An arginine on one helix of this bacterial DUF86 domain-containing protein marked the polar end of the binding site, beside a hydrophobic patch ringed by charged side chains.

Target sequence: MYDLEIVIDLLHKLQEALNKIQVRMQSVKSVSDLTDSAKGVEKLDLLCMPLIVIGELVKKIDKLTDQSLLKNYPAIPWAEIKGMRNIVVHDYFNIDAEEIFNTCKEDIPRLSKTVGIMISDLGRK

Starting minibinder, 63 residues: DDDDDDDDESFRETKRFLVDLIEERYEAWEAARDNGTEEEAAFAYRRLLYAVAALIPLLQIRQ

The two are predicted to dock like this:
Amino acid sequence: MYDLEIVIDLLHKLQEALNKIQVRMQSVKSVSDLTDSAKGVEKLDLLCMPLIVIGELVKKIDKLTDQSLLKNYPAIPWAEIKGMRNIVVHDYFNIDAEEIFNTCKEDIPRLSKTVGIMISDLGRK
Amino acid sequence: DDDDDDDDESFRETKRFLVDLIEERYEAWEAARDNGTEEEAAFAYRRLLYAVAALIPLLQIRQ
């Protein structure tokens, strides 16, 4: 049995990081918005930093729940989400802006919705 | 890669990466403050803060 209050706290931190990305993506229409100017490069940085946090939080949640929680939400590609930390941390000097854009556009909104549901589900008792 | 997922080791590695990045960006800001334009200093300062903002939530994660 995992500590529910710790897991819910981590889910709130995860939600916060996801919200930052979604807000920042409002001004990003294409990969070139992340690569073709100083402002674009700064936006890429603003996406990469919370992606590190998201990857680490998901790993921690999965470990603390003994891999029992995330299984209940199979629509999320949790292995890809956990791997996001490696993409940024290990490849920082050659960040793939297209991969970052696709992750932020495709995966992050769905994950944010799912995290909200997870918090609600765990809070109802 | 996925097979180096000792979560404690990965977490320490990520914190070390961010601390090193913060130090690098702090030095870049100092150089821009002293030798660059106002715009260059502001850019360097914002990038420093983005790295700090990533580290803070990780430090709040309980083991």
């Amino acid at each position: 049995m995992y500590d529910l209050e710790i897991v819910i706290d981590l889910l709130h931190k995860l939600q916060e990081a996801l919200n930052k990305i979604q807000v920042r993506m409002q001004s990003v229409k294409s990969v070139s918005d992340l690569t073709d100017s100083a402002k674009g490069v700064e936006k890429l940085d603003l996406l990469c930093m919370p992606l590190i946090v998201i990857g680490e939080l998901v790993k921690k949640i999965d470990k603390l729940t003994d891999q029992s929680l995330l299984k209940n939400y199979p629509a999320i590609p949790w292995a890809e989400i956990k791997g996001m930390r490696n993409i940024v941390v290990h490849d920082y000097f050659n960040i793939d802006a297209e991969e970052i854009f696709n992750t932020c556009k495709e995966d992050i909104p769905r994950l944010s919705k799912t995290v909200g549901i997870m918090i609600s589900d765990l809070g109802r008792k | 890669d996925d097979d180096d997922d000792d979560d404690d080791e990965s977490f320490r590695e990520t914190k070390r990466f961010l601390v090193d990045l913060i130090e690098e960006r702090y030095e870049a800001w100092e150089a821009a403050r002293d030798n660059g334009t106002e715009e260059e200093a502001a850019f360097a300062y914002r990038r420093l803060l983005y790295a700090v903002a990533a580290l803070i939530p990780l430090l709040q994660i309980r083991q």

All structures and effects on binding described here were computed, and none was measured in an experiment.

The binder laid two helices across the site. On the first, Ser10, Glu13 and Thr14 met that arginine, target Arg85, while Phe17 and Leu21 covered hydrophobic surface. The second ran from target Glu42 past Met49 to Val53, ending in a short tail. Each step was compared with the best design so far, the reference.

## Step 1: position 53

For Ala53Glu, the predicted binding verdict was favorable. The alanine, on the second helix, had only grazed target Lys20, whereas the glutamate reached target Arg24 and formed a salt bridge. A longer, acidic side chain probably suited this basic edge, and the edit was kept.

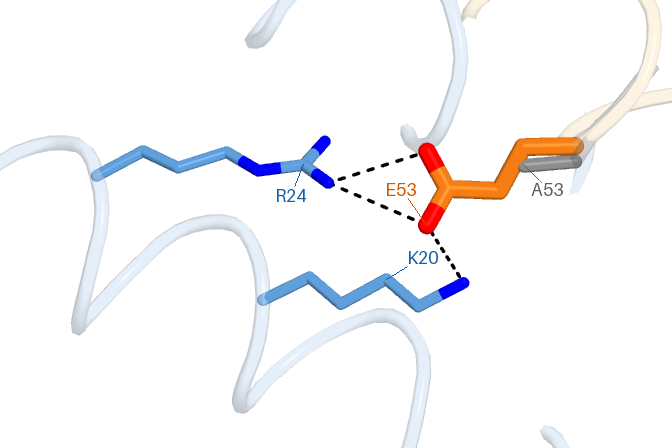
Ala53Glu beside target Lys20 and Arg24, with the old side chain gray, the new one orange and target residues blue. Only one of the repeated predictions is pictured each time, with dashes for its possible hydrogen bonds; the description keeps to bonds found in a majority of the models.

## Step 2: positions 7, 47 and 50

Asp7Val/Arg47Leu/Tyr50Ile made predicted binding stronger. On the first helix, Val7 rested against target Lys63, which the aspartate had only brushed. On the second, Leu47 traded a salt bridge with target Asp45 for packing against Glu42 and Asp45. Ile50 gave up the tyrosine's hydrogen bond to target Glu42, kept contact with Leu46 and added Asp45 and Met49. Better nonpolar fit may have outweighed the lost polar bonds. All three edits entered the reference together.

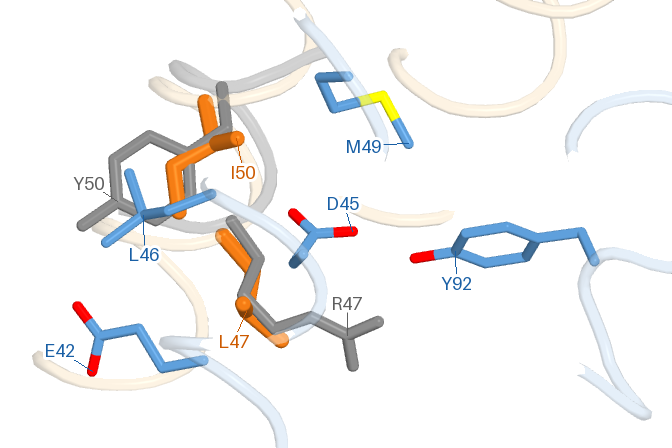
Tyr50Ile and Arg47Leu with target Glu42, Asp45, Leu46, Met49 and Tyr92.

## Step 3: position 14

In the model, Thr14Lys appeared to leave the binder far worse at binding. The threonine, on the first helix, had hydrogen-bonded to target Glu56 and Arg85. The variant could not be placed reliably, so its contacts were unknown, though a long cation might fit poorly beside that arginine. Thr14 stayed.

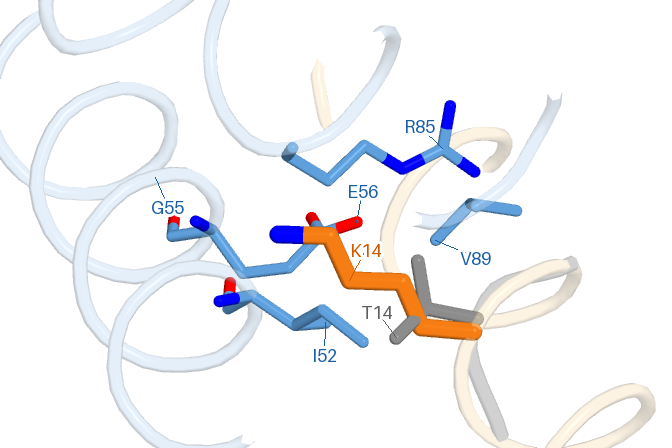
Thr14Lys laid onto the earlier design's pose, with target Ile52, Gly55, Glu56, Arg85 and Val89.

## Step 4: position 17

The computed verdict on Phe17Trp was neutral. Both rings lay against target Ile52, Val89 and Tyr92, and the larger indole also reached Met49. Binder Glu13, however, lost a hydrogen bond to target His90, perhaps offsetting the extra packing. The reference kept phenylalanine.

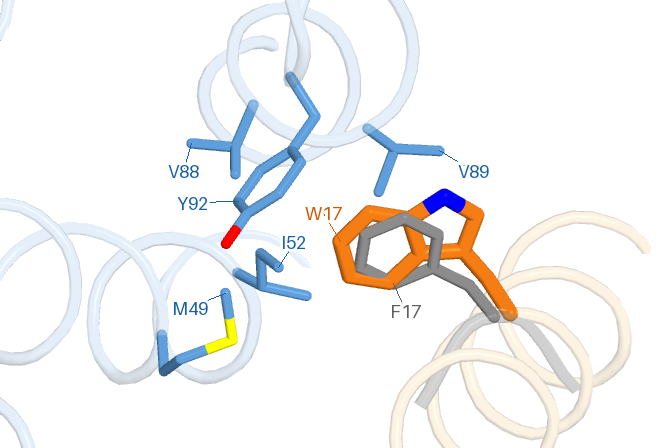
Phe17Trp among target Met49, Ile52, Val88, Val89 and Tyr92.

## Step 5: position 14 again

Thr14Leu made modelled binding much weaker and was dropped. Leucine lay against target Ile52 and Glu56 but could not replace the hydroxyl's bonds to Glu56 and Arg85, and binder Phe17 lost contact with target Ile52. Together with the lysine result, this suggested a need for a small side chain able to hydrogen-bond.

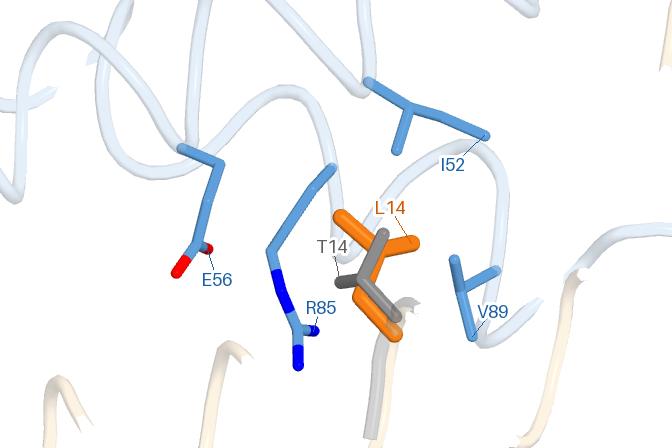
Thr14Leu with target Ile52, Glu56, Arg85 and Val89.

## Step 6: position 7

The reversion Val7Asp appeared to leave the modelled binder no better or worse. Packing against target Lys63 gave way to a glancing contact with Lys59. Binder Ser10 also lost its hydrogen bond to target Glu56, and binder Ile61 its contact with target Leu10. Val7 stayed, but the gain in step 2 now seemed to belong to Leu47, Ile50 or both.

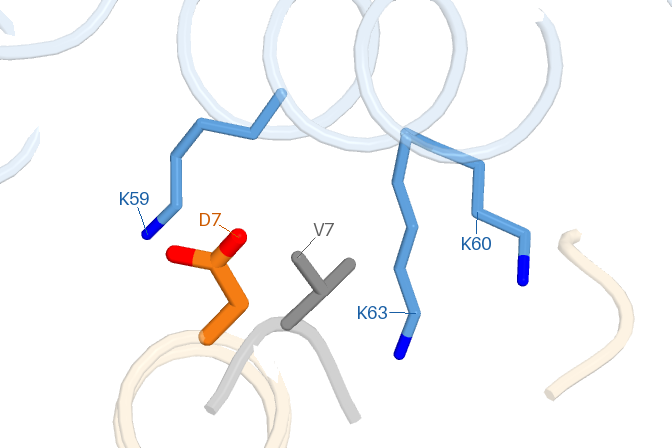
Val7Asp near target Lys59, Lys60 and Lys63.

## Step 7: position 57

For Pro57Asp, the prediction was favorable. The aspartate preserved the proline's contact with target Val53 and added a salt bridge to Lys20, while packing shifted around binder Thr14, Leu58 and Ile61. Another acid facing the basic edge was a plausible cause, and removing a proline from the second helix may also have helped. This became the reference.

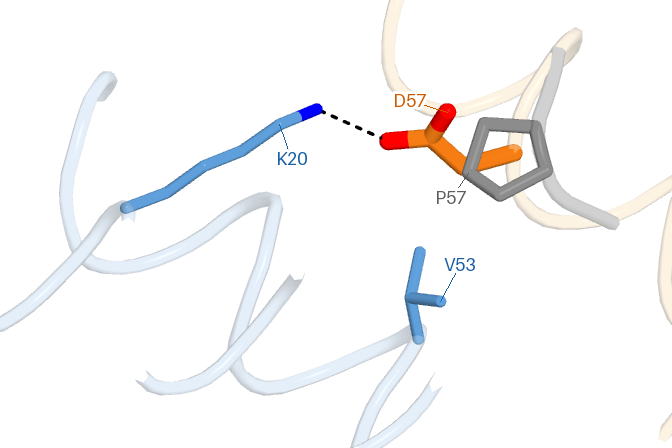
Pro57Asp with target Lys20 and Val53.

## Step 8: position 17 again

Phe17Trp, tried on the new reference, made predicted binding no different. The indole again added target Met49 to the phenylalanine's contacts, and now donated a hydrogen bond to the backbone of Val89. Possibly balancing this, binder Glu13 no longer packed against target His90, and binder Arg25 lost its hydrogen bond to target Tyr92. Phe17 was retained.

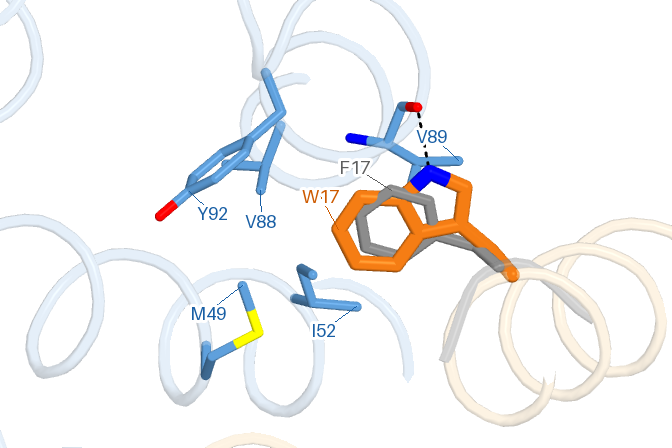
Phe17Trp with target Met49, Ile52, Val88, Val89 and Tyr92.

## Step 9: positions 43, 60 and 61

In the model, Phe43Ile/Gln60Met/Ile61His left a far poorer binder, and it was set aside. Ile43 drew away from target Ala38, and Met60, like the glutamine, hardly reached target Lys13. In the tail, Ile61 had nestled against target Glu56, Leu57 and Lys60, whereas histidine lay against Lys13 and Leu57 with a backbone hydrogen bond to Lys60. Lost nonpolar packing at binder position 43 or 61 could have been responsible, but neither was tested alone.

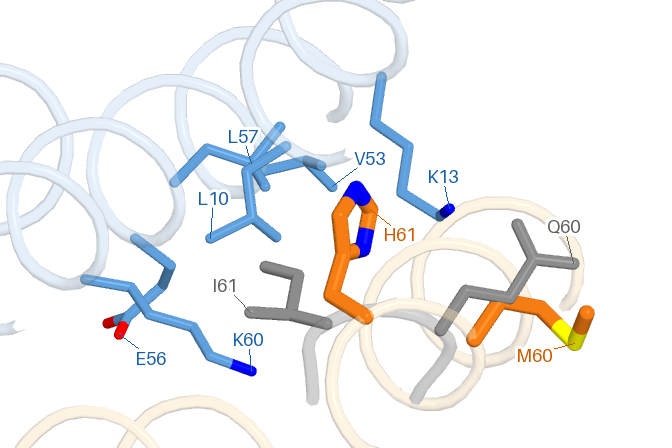
Ile61His and Gln60Met with target Leu10, Lys13, Val53, Glu56, Leu57 and Lys60.

## Step 10: position 24

Glu24Ala drew a neutral prediction and was not adopted. The glutamate, on the first helix, had only skimmed target Phe93, and alanine made no lasting contact, so there was apparently little to lose.

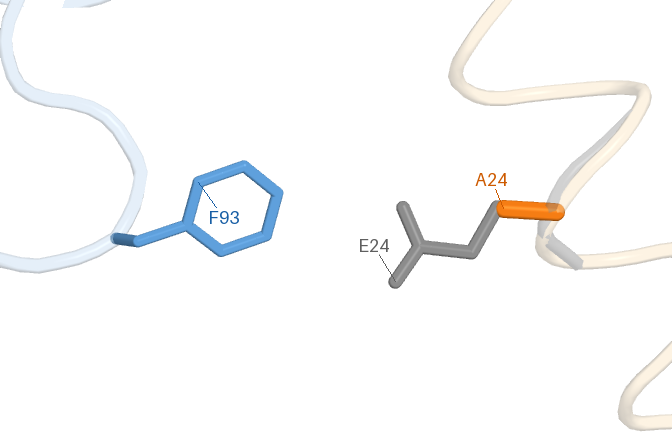
Glu24Ala near target Phe93.

## Step 11: positions 13, 14 and 63

Glu13Leu/Thr14Arg/Gln63Trp made computed binding far weaker and was discarded. None of the new residues held a stable contact, and the binder shifted on the target. Gone were Glu13's salt bridge to target Arg85, Thr14's hydrogen bonds, and Ser10's bonds to target Lys59 and Arg85. Since the terminal Gln63 had scarcely met target Lys60, disruption of the first helix's polar network seemed the likelier cause.

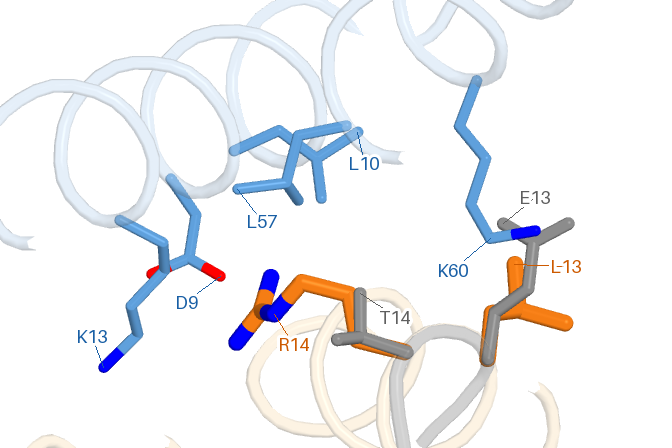
Thr14Arg and Glu13Leu, with the old binder laid onto the new pose, near target Asp9, Leu10, Lys13, Leu57 and Lys60.

## Step 12: positions 3, 13 and 21

Asp3Asn/Glu13Ser/Leu21Phe appeared to leave the binder much worse in the model. Asn3 lost the hydrogen bond to target Gln67. Ser13 replaced the salt bridge to target Arg85 with a hydrogen bond and no longer reached Val89 or His90. Phe21 kept target Met49 and added Tyr92, but binder Arg25 lost its bonds to target Asp45 and Tyr92, perhaps through crowding. Any of these losses could have mattered, and the reference stood.

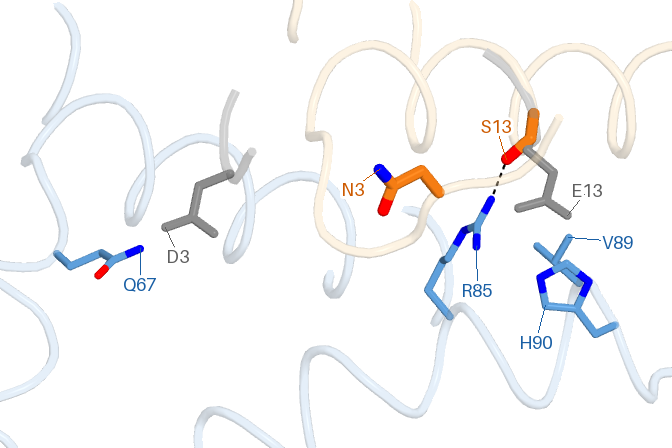
Glu13Ser and Asp3Asn with target Gln67, Arg85, Val89 and His90.

## Step 13: position 8

For Asp8Glu, the computed verdict was neutral. Neither acid made a persistent contact from this spot early in the first helix, and the charge was unchanged. Asp8 remained.

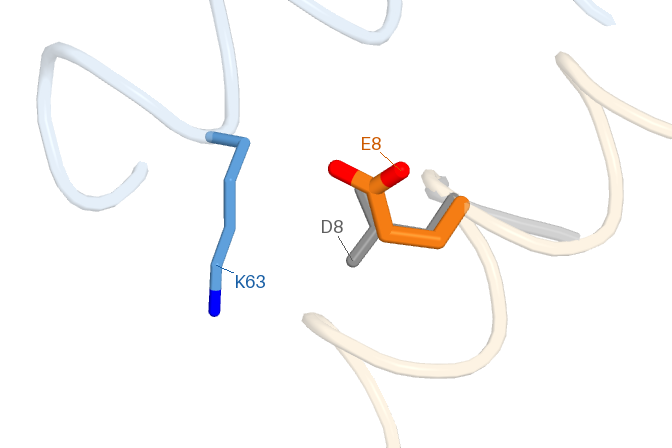
Asp8Glu near target Lys63.

## Step 14: positions 4, 54 and 62

Asp4Thr/Ala54Gly/Arg62Tyr made no real difference to predicted binding and was not carried forward. Thr4 leaned on target Lys63 as the aspartate had, Gly54 largely let go of target Met49, and Tyr62 exchanged a backbone hydrogen bond to target Lys60 for packing against it. New contacts from binder Leu21, Glu24 and Phe43 may have compensated for the losses.

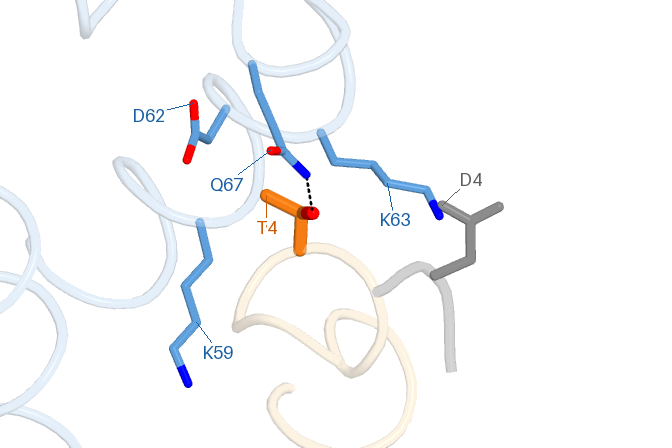
Asp4Thr, with the old binder laid onto the new pose, near target Lys59, Asp62, Lys63 and Gln67.

## Step 15: position 24 again

In the model, Glu24Tyr seemed to leave the binder neither better nor worse. The ring found no steady partner, even in target Phe93, which the glutamate had grazed. As with alanine, the position appeared peripheral, and Glu24 stayed.

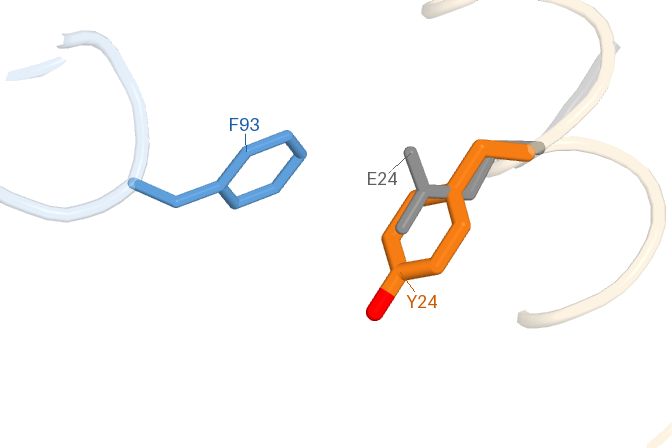
Glu24Tyr near target Phe93.

## Step 16: positions 10, 43 and 62

The prediction for Ser10Lys/Phe43Ile/Arg62Glu was strongly unfavorable, and the reference was unchanged. Ser10 had hydrogen-bonded to target Glu56, Lys59 and Arg85, whereas lysine only brushed them, plausibly too long and repelled by the basic pair. Ile43 again loosened contact with target Ala38, and Glu62 lost the backbone bond to target Lys60. Phe43Ile was shared with step 9, so the lysine could not take the blame alone.

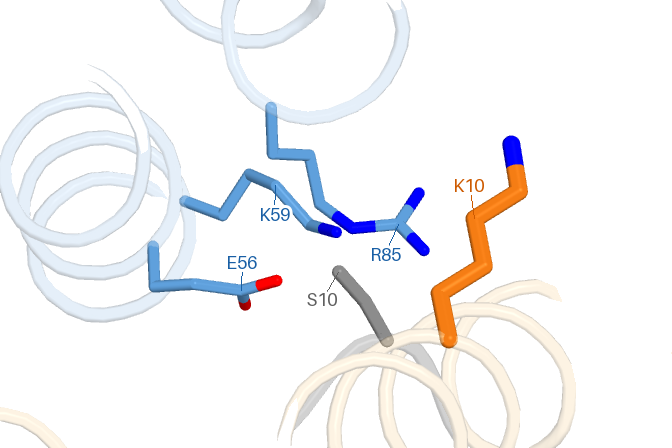
Ser10Lys with target Glu56, Lys59 and Arg85.

## What this target wants from a binder

The best design emerged at step 7. It carried Asp7Val/Arg47Leu/Tyr50Ile/Ala53Glu/Pro57Asp and was predicted to bind far better than the start, with a confidently modelled interface.

Final sequence: DDDDDDVDESFRETKRFLVDLIEERYEAWEAARDNGTEEEAAFAYRLLLIAVEALIDLLQIRQ

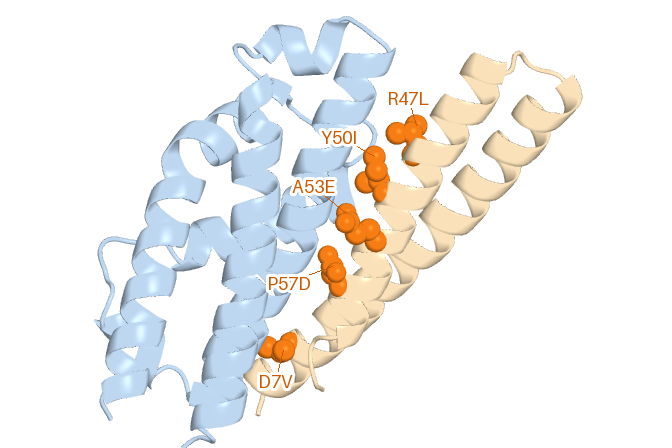
The final complex, with the target pale blue, the binder pale orange and side chains that differ from the start as orange spheres.

On the binder's first helix, the predictions favored keeping the polar network around target Glu56 and Arg85. The clearest case was the small hydroxyl side chain of Thr14, while support for Ser10 and Glu13 came from combined edits. Either phenylalanine or tryptophan at 17 covered the neighboring hydrophobic patch.

On the second helix, they favored acids at 53 and 57, facing target Lys20 and Arg24, and the aliphatic pair Leu47 and Ile50 along the stretch from target Glu42 to Met49. Binder positions 7, 8 and 24 were indifferent to the single edits tried.

Above all, the predictions argued against larger side chains at binder position 14. They also suggested caution in replacing the binder's hydrophobic Leu21, Phe43 and Ile61, although those were only ever changed alongside other residues.